The starting design was an 88-residue minibinder that laid two helices against its target, an HTH asnC-type domain-containing protein. Every complex described here was modelled, and every binding outcome is a prediction rather than a measurement.

Target sequence: MSISSLDDTDRELIGLLRDNARLSIVTLAKKLRVARATVQNRIAKLERDGVIVGYTVRLRPNVDSQRIRAITCIAVEGNRATEIRRRLTGHPNVVALHTTNGRWDLVAELRTDTLEAFDTVLNELRLIDGIANTETSILLSTYKL

Starting design: GKEELIAYAKSAFDEAARRLEELMRRKEAGEEVNEEELLAAAKAFLAANRYRYALILYYGGRFSRAILMIRKREFERAYREFLEMLRQ

In silico complex, binder last:
Amino acid sequence: MSISSLDDTDRELIGLLRDNARLSIVTLAKKLRVARATVQNRIAKLERDGVIVGYTVRLRPNVDSQRIRAITCIAVEGNRATEIRRRLTGHPNVVALHTTNGRWDLVAELRTDTLEAFDTVLNELRLIDGIANTETSILLSTYKL
Amino acid sequence: GKEELIAYAKSAFDEAARRLEELMRRKEAGEEVNEEELLAAAKAFLAANRYRYALILYYGGRFSRAILMIRKREFERAYREFLEMLRQ
Repeated sequence: MSISSLDDTDRELIGLLRDNARLSIVTLAKKLRVARATVQNRIAKLERDGVIVGYTVRLRPNVDSQRIRAITCIAVEGNRATEIRRRLTGHPNVVALHTTNGRWDLVAELRTDTLEAFDTVLNELRLIDGIANTETSILLSTYKL
Repeated sequence: GKEELIAYAKSAFDEAARRLEELMRRKEAGEEVNEEELLAAAKAFLAANRYRYALILYYGGRFSRAILMIRKREFERAYREFLEMLRQ
């Protein structure tokens, strides 16, 4: 299903859910100026079609168990990028992974519970055959999410 | 010797990690923390991690002496700055 097939009601509905996925069907219908049944059907279709892949919660930092956050830039040897990307995609502490342009080939976001676990993850990355270099920055202060 | 260098780098890593975790937890709890100390602890943690690993790779025959010496200098600088911040 292509995103270009979404109409204006779908896009507004998604925006409301991005702000607060706990809004009631009644509230959503009122804000969208459509029938409740329309909202129910649109949400179900978005979920069925995989446009909405899931829901999650955001926790306060002092409750969040994965509070150690870092960005790791990765240079890969030769044409090993697909292999390395697959390996990293499967790693539980890699919560985001991107290809990029420039002198780095991949950028990963890492999250762990403790600095000890973080140390282990960094060492695991260095052991992966085909990674030429890494540069890691721990996210110390966050001023905007 | 080899064992002495690895033990020293491990000790420095542990000290920096303990302080970094303390500062991060206080910041997450809403306390004011010295940002220069937080940065110094993070730099020492990462530099010690990188130097410890360079030592292992060098003595395992997978790392050049030139790269090891770069990691050593980075570690020594970061750790010295960290210790200076602790003395404030």

On the binder's first helix, Phe13, Leu20 and Met24 rested on the target's Asp119, Leu115 and Ile68, respectively. The second helix covered a hydrophobic patch formed by target Leu115, Phe118, Ile138 and Leu140, then met a polar cluster of target Asp119, Asn123 and Arg126. Each candidate was made from the working design, the best binder up to that point, and compared with it.

The first candidate changed tyrosine 53 to glutamate on the second helix, where the ring lay against the target's Asn123, Arg126 and Leu127. The predicted interaction lost much of its strength against the starting design. No reliable pose emerged, suggesting that a possible charge pair with Arg126 could not replace the ring's packing.

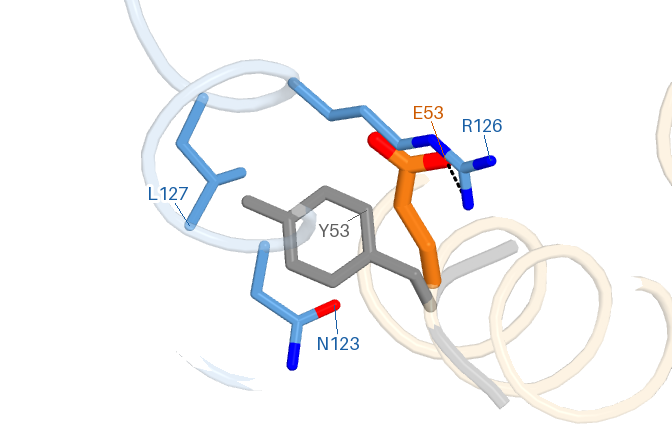
Tyrosine 53 to glutamate, with the old side chain in gray, the new one in orange, and target Asn123, Arg126 and Leu127 in blue. Dashes in these pictures mark polar contacts in a single prediction; the discussion ignores those that don't recur across predictions.

The next combined phenylalanine 13 to lysine with leucine 46 to tyrosine, replacing residues that touched target Asp119 and Ile138, respectively. This form was predicted to grip far less tightly and could not be placed with confidence. Either lost packing at position 13 or crowding at 46 could have been responsible.

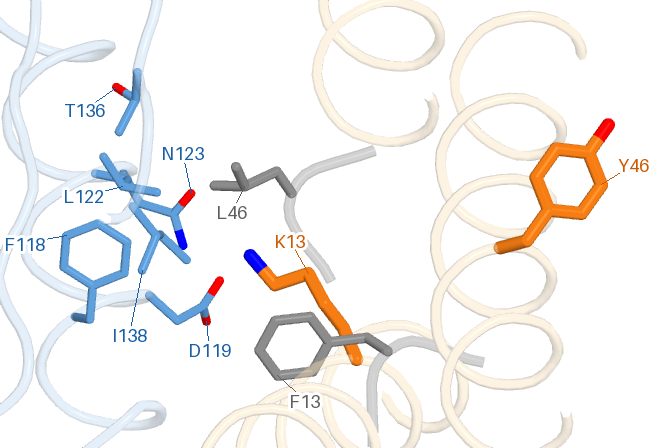
Phenylalanine 13 to lysine and leucine 46 to tyrosine, overlaid on the earlier pose near target Phe118, Asp119 and Ile138.

Phenylalanine 13 to leucine altered only the first-helix residue resting on target Asp119. The variant was expected to fall short of the working design. Leucine scarcely reached Asp119, so the smaller side chain probably covered less of that surface in this setting.

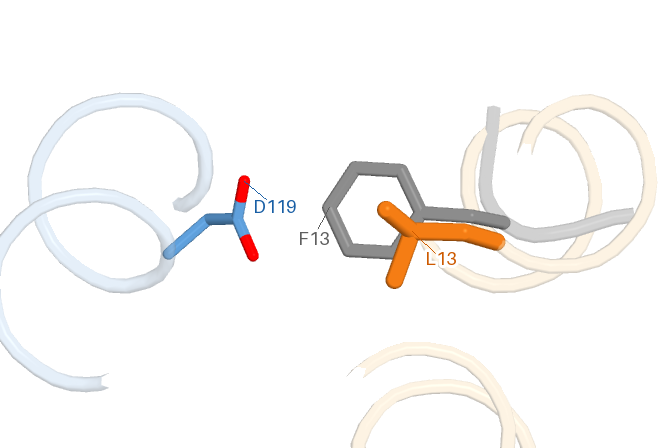
Phenylalanine 13 to leucine beside target Asp119.

Asparagine 49 to tryptophan replaced a second-helix residue that hydrogen-bonded to target Asp119, Asn123 and Arg126. Predicted affinity was severely compromised, and the model gave no dependable arrangement. The bulky indole probably could neither fit the site nor reproduce the amide's bonds.

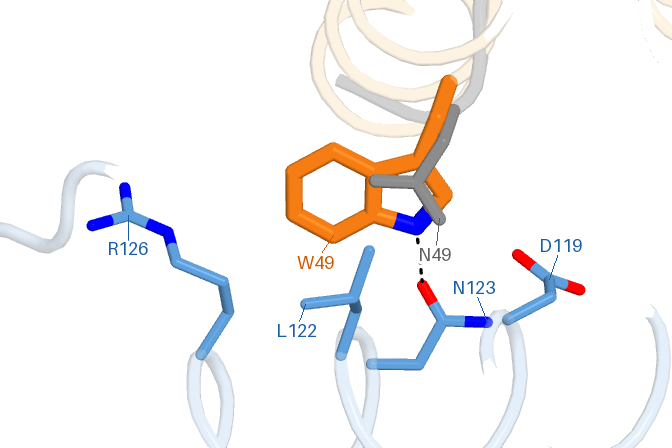
Asparagine 49 to tryptophan among target Asp119, Leu122, Asn123 and Arg126.

Leucine 20 to isoleucine reshaped a first-helix side chain lying on target Leu115. The modelled interaction was far weaker than the working design's. Isoleucine still met Leu115, and binder Glu21 and Leu39 gained packing. However, binder Lys27 lost its packing against target Ser141, and binder Asn49 and Arg50 lost hydrogen bonds to target Asn123 and Asn133. Branching nearer the backbone may have shifted how the whole binder sat.

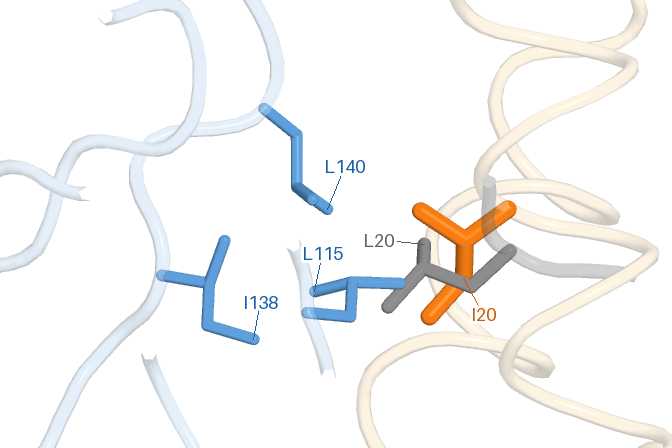
Leucine 20 to isoleucine near target Leu115, Ile138 and Leu140.

Tyrosine 53 to phenylalanine removed the hydroxyl from the ring on target Asn123, Arg126 and Leu127. This form was predicted to grip more tightly and became the working design. Phenylalanine kept the same partners, which suggested that the ring was what mattered, though the contacts did not explain the gain.

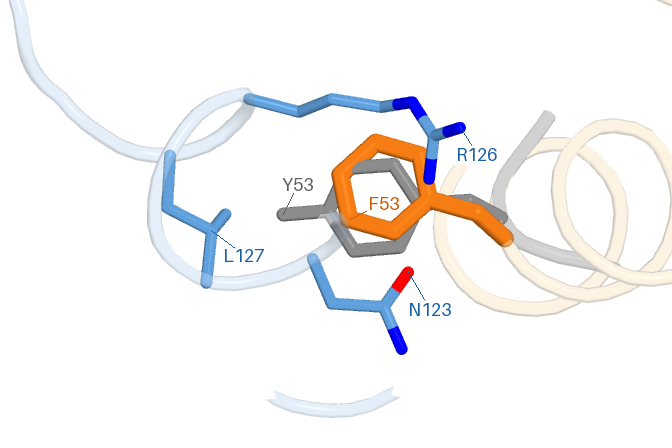
Tyrosine 53 to phenylalanine against target Asn123, Arg126 and Leu127.

Phenylalanine 45 to tryptophan came with phenylalanine 53 to leucine, both on the second helix. The former ring sat on target Leu115, Phe118 and Ile138, the latter on Asn123, Arg126 and Leu127. Given both mutations, the variant was expected to fall far short of the working design. It had no trustworthy pose. Tryptophan may have overfilled its site, or leucine underfilled the other.

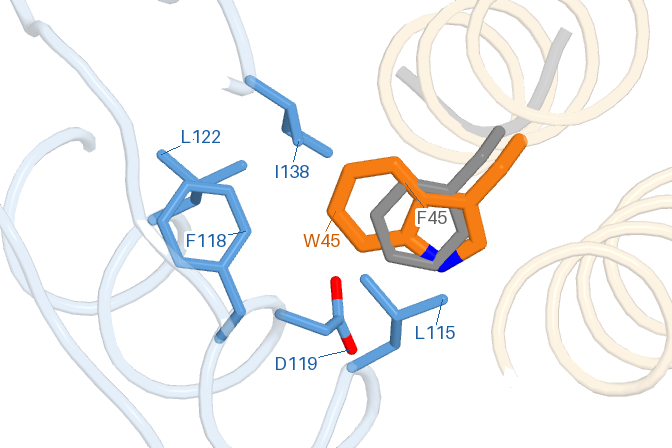
Phenylalanine 45 to tryptophan among target Leu115, Phe118, Asp119, Leu122 and Ile138.

Leucine 57 to glutamine, on the second helix, was paired with arginine 62 to lysine, in a loop. Neither original residue touched the target consistently. Predicted affinity improved, and both mutations were carried forward. Gln57 only grazed target Leu127 and Lys62 made no lasting contact, while a like-charge approach between binder Arg25 and target Arg67 disappeared. Reduced repulsion may have helped, but neither mutation could be credited alone.

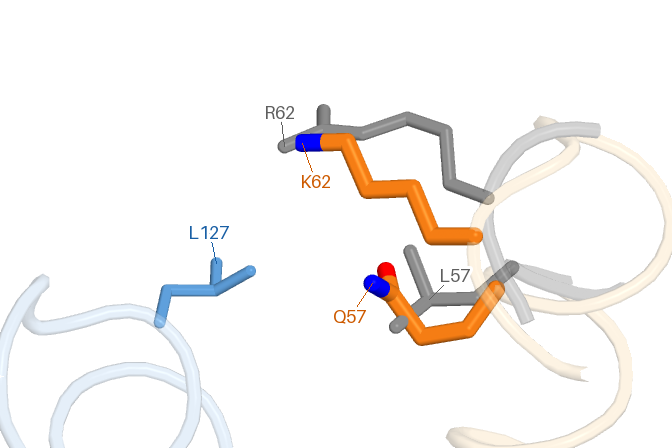
Leucine 57 to glutamine and arginine 62 to lysine, shown with target Leu127.

Phenylalanine 13 to leucine was then tried in this background, where the ring still rested on target Asp119. The computed interaction gained strength, and the mutation joined the working design. This time leucine sat against Asp119, while binder Ala17 reached target Leu115 and binder Phe45 added a contact with Asp119. The intervening mutations may have let the binder settle closer around the smaller residue, reversing its earlier effect.

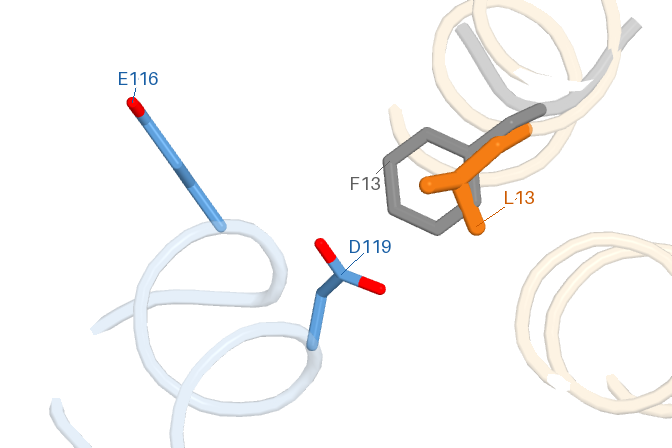
Phenylalanine 13 to leucine beside target Glu116 and Asp119.

Lysine 62 to proline changed a binder loop residue with no regular partner on the target. This form was predicted to hold far less tightly, and its placement was uncertain. Proline restricts the backbone, so it may have distorted the loop and the fold supporting the interface.

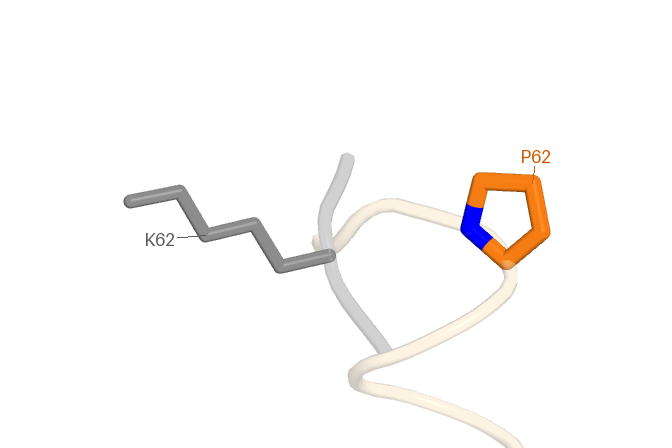
Lysine 62 to proline, overlaid on the earlier pose, with no target residue close enough to draw.

Alanine 17 to tryptophan and lysine 27 to aspartate were made together on the first helix. The alanine touched target Leu115, and the lysine both leaned on and hydrogen-bonded to target Ser141. The variant was expected to trail the working design by a wide margin. No convincing complex formed, perhaps because tryptophan crowded a tight gap or aspartate was too short to reach Ser141.

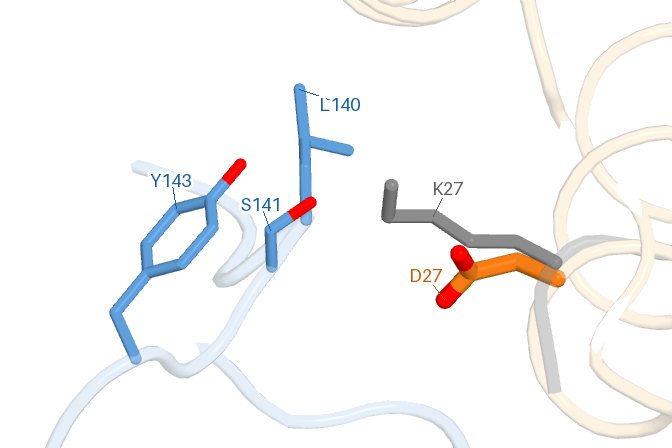
Lysine 27 to aspartate, overlaid on the earlier pose near target Leu140, Ser141 and Tyr143.

Lysine 27 to histidine changed that same partner of target Ser141 by itself. Predicted affinity was essentially conserved, and the working design kept lysine. Histidine preserved both the hydrogen bond and the packing, so it apparently did the same job.

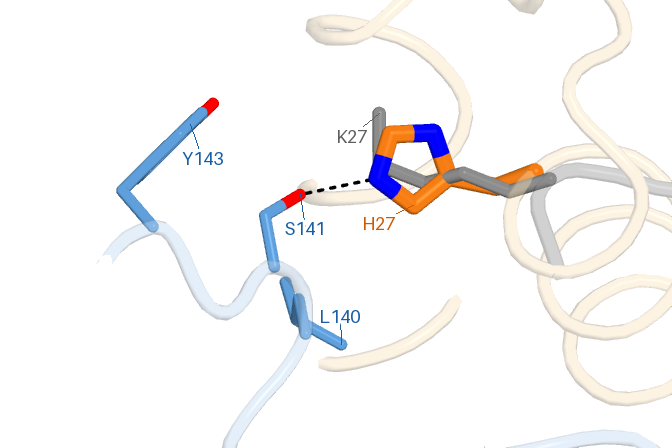
Lysine 27 to histidine near target Leu140, Ser141 and Tyr143.

Alanine 17 to phenylalanine, at the contact with target Leu115, accompanied phenylalanine 53 to aspartate, at the contact with target Asn123, Arg126 and Leu127. The modelled interaction lost a great deal of strength, leaving no reliable pose. This echoed the earlier candidates with bulk at 17 or an acid at 53, and either could have contributed.

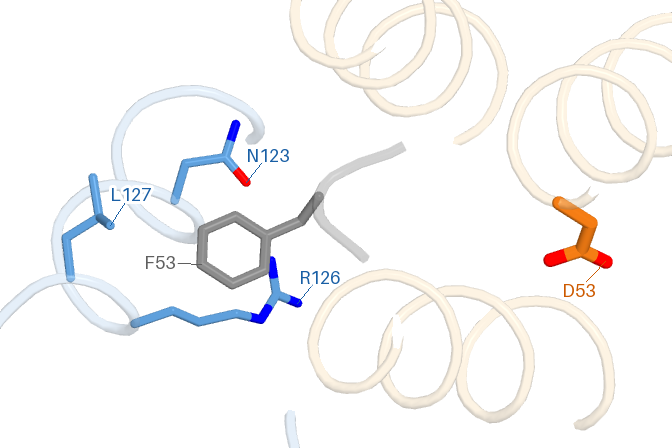
Phenylalanine 53 to aspartate, overlaid on the earlier pose beside target Asn123, Arg126 and Leu127.

Leucine 38 to phenylalanine enlarged a second-helix residue resting on target Leu140. This form was predicted to grip about as tightly and was not retained. The ring also lay on Leu140, suggesting room for either hydrophobic side chain.

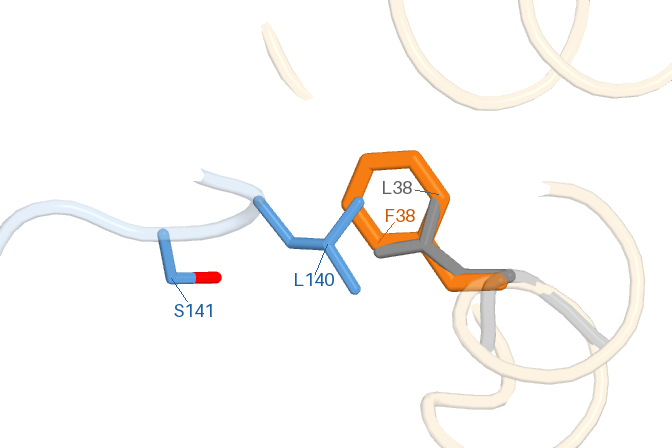
Leucine 38 to phenylalanine beside target Leu140 and Ser141.

Arginine 25 to serine and glutamate 28 to valine altered the end of the first helix. The arginine merely brushed target Arg67, whereas the glutamate formed a salt bridge with it and touched target Pro61. The variant was expected to roughly equal the working design, which stayed unchanged. Serine still skimmed Arg67, and valine met target Asn62 instead of the glutamate's partners. The salt bridge seemed dispensable in this pairing.

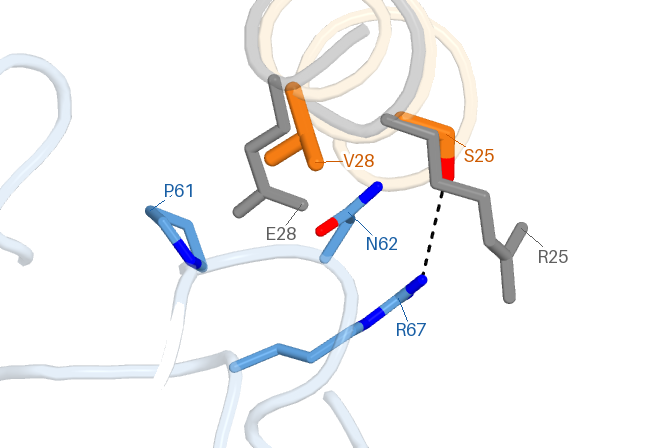
Arginine 25 to serine and glutamate 28 to valine near target Pro61, Asn62 and Arg67.

Asparagine 49 to aspartate was combined with glutamine 57 to arginine. The asparagine hydrogen-bonded to target Asp119, Asn123 and Arg126 and touched Leu122, while the glutamine hardly met target Leu127. Computed affinity was heavily compromised. Asp49 formed a salt bridge with Arg126 but sat near the negative Asp119, and Arg57 remained marginal. Binder Phe45 and Phe53 lost contact with Asp119 and Asn123, respectively. Repulsion and lost hydrogen bonds at position 49 were plausible causes, though that mutation was not tested alone.

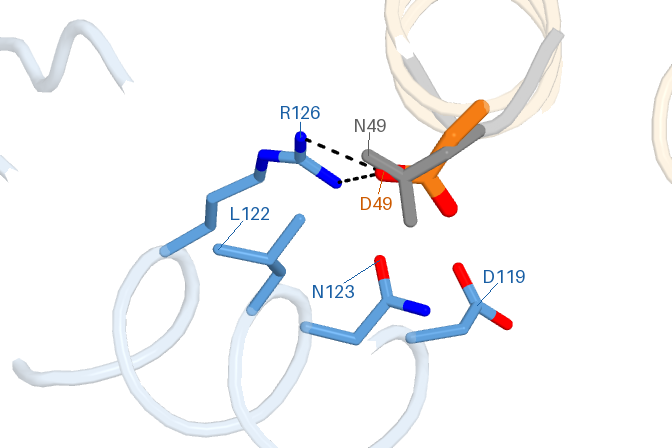
Asparagine 49 to aspartate among target Asp119, Leu122, Asn123 and Arg126.

Glutamate 28 to isoleucine replaced the partner of target Pro61 and Arg67, while leucine 39 to phenylalanine changed a second-helix residue just within reach of target Leu140. The predicted interaction kept about the same strength, and neither mutation was adopted. Isoleucine stayed on Pro61 without the salt bridge, and phenylalanine only brushed Leu140. Both positions appeared peripheral.

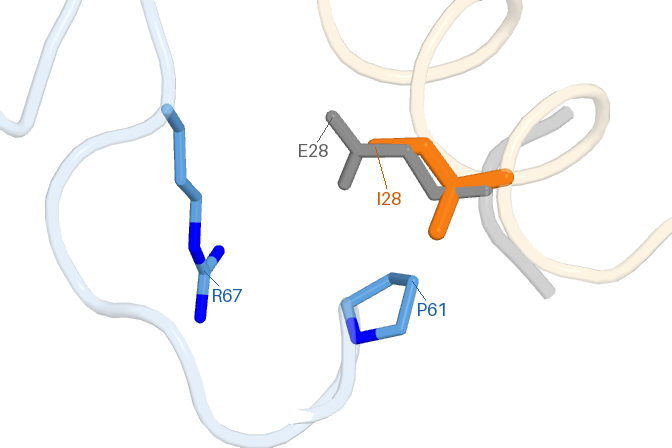
Glutamate 28 to isoleucine beside target Pro61 and Arg67.

Asparagine 49 to histidine exchanged the amide bonded to target Asp119, Asn123 and Arg126 for a polar ring. This form was predicted to grip less tightly. Histidine kept the bonds to Asp119 and Arg126 and lay against target Leu122, Asn123 and Arg126. The hydrogen bond to Asn123 was gone, as was binder Phe53's contact with that residue, so the larger ring probably fitted the cluster less exactly.

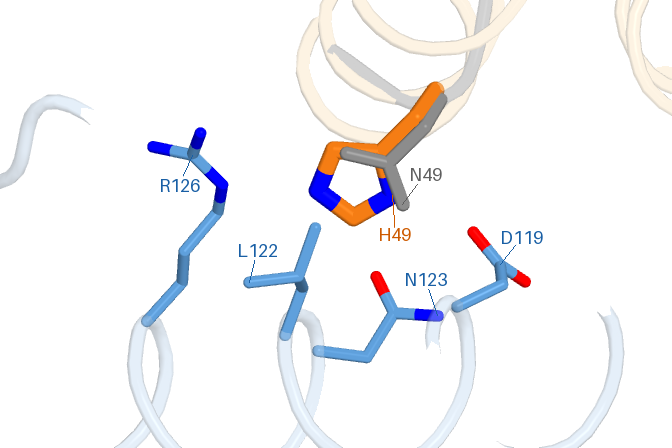
Asparagine 49 to histidine among target Asp119, Leu122, Asn123 and Arg126.

Leucine 20 to glutamate was paired with arginine 25 to isoleucine. The leucine lay on target Leu115, and the arginine grazed target Arg67. The variant was expected to bind far more weakly than the working design and could not be positioned reliably. Placing a charge against a hydrophobic surface was the likelier cause, although the two effects were not separated.

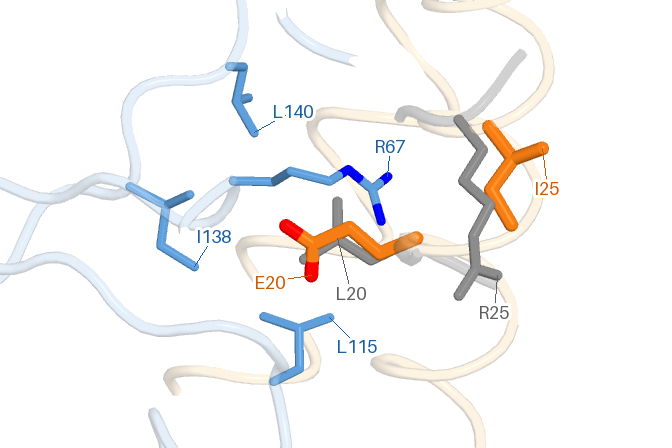
Leucine 20 to glutamate and arginine 25 to isoleucine, overlaid on the earlier pose near target Arg67, Leu115, Ile138 and Leu140.

The best design overall carried phenylalanine 13 to leucine, tyrosine 53 to phenylalanine, leucine 57 to glutamine and arginine 62 to lysine. It was predicted to bind far better than the start, and its interface was modelled with confidence.

Final design: GKEELIAYAKSALDEAARRLEELMRRKEAGEEVNEEELLAAAKAFLAANRYRFALIQYYGGKFSRAILMIRKREFERAYREFLEMLRQ

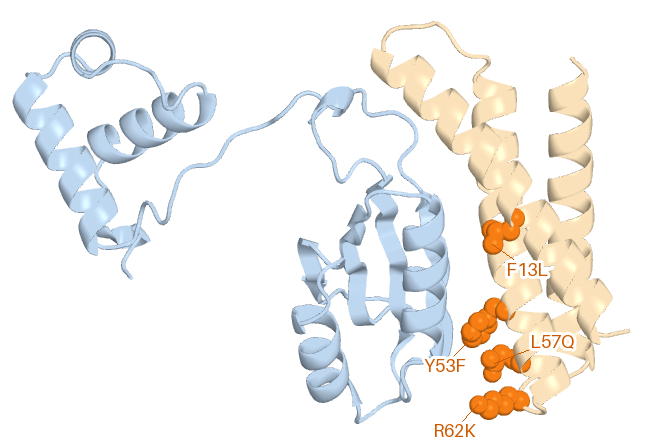
The whole final complex, with the target in pale blue, the binder in pale orange, and side chains that differ from the start as orange spheres.

Against this target, the predictions favored a closely fitted hydrophobic face: binder Leu20 and a small Ala17 on target Leu115, binder Phe45 and Leu46 around target Ile138, and binder Leu38 and Ala42 on target Leu140. Beside that face they favored a neutral Asn49 bonding to the target's Asp119, Asn123 and Arg126, and a phenylalanine at 53 extending over target Leu127. Leucine was preferred at 13 only once the mutations at 53, 57 and 62 were present. Binder positions 25, 27, 28, 38 and 39 accepted some substitutions without gain. The predictions argued against isoleucine at 20, larger residues at 49, an acid at 53 and proline at 62. On the weaker evidence of paired mutations, they also discouraged added bulk at 17 or 45 and negative charge at 20 or 49.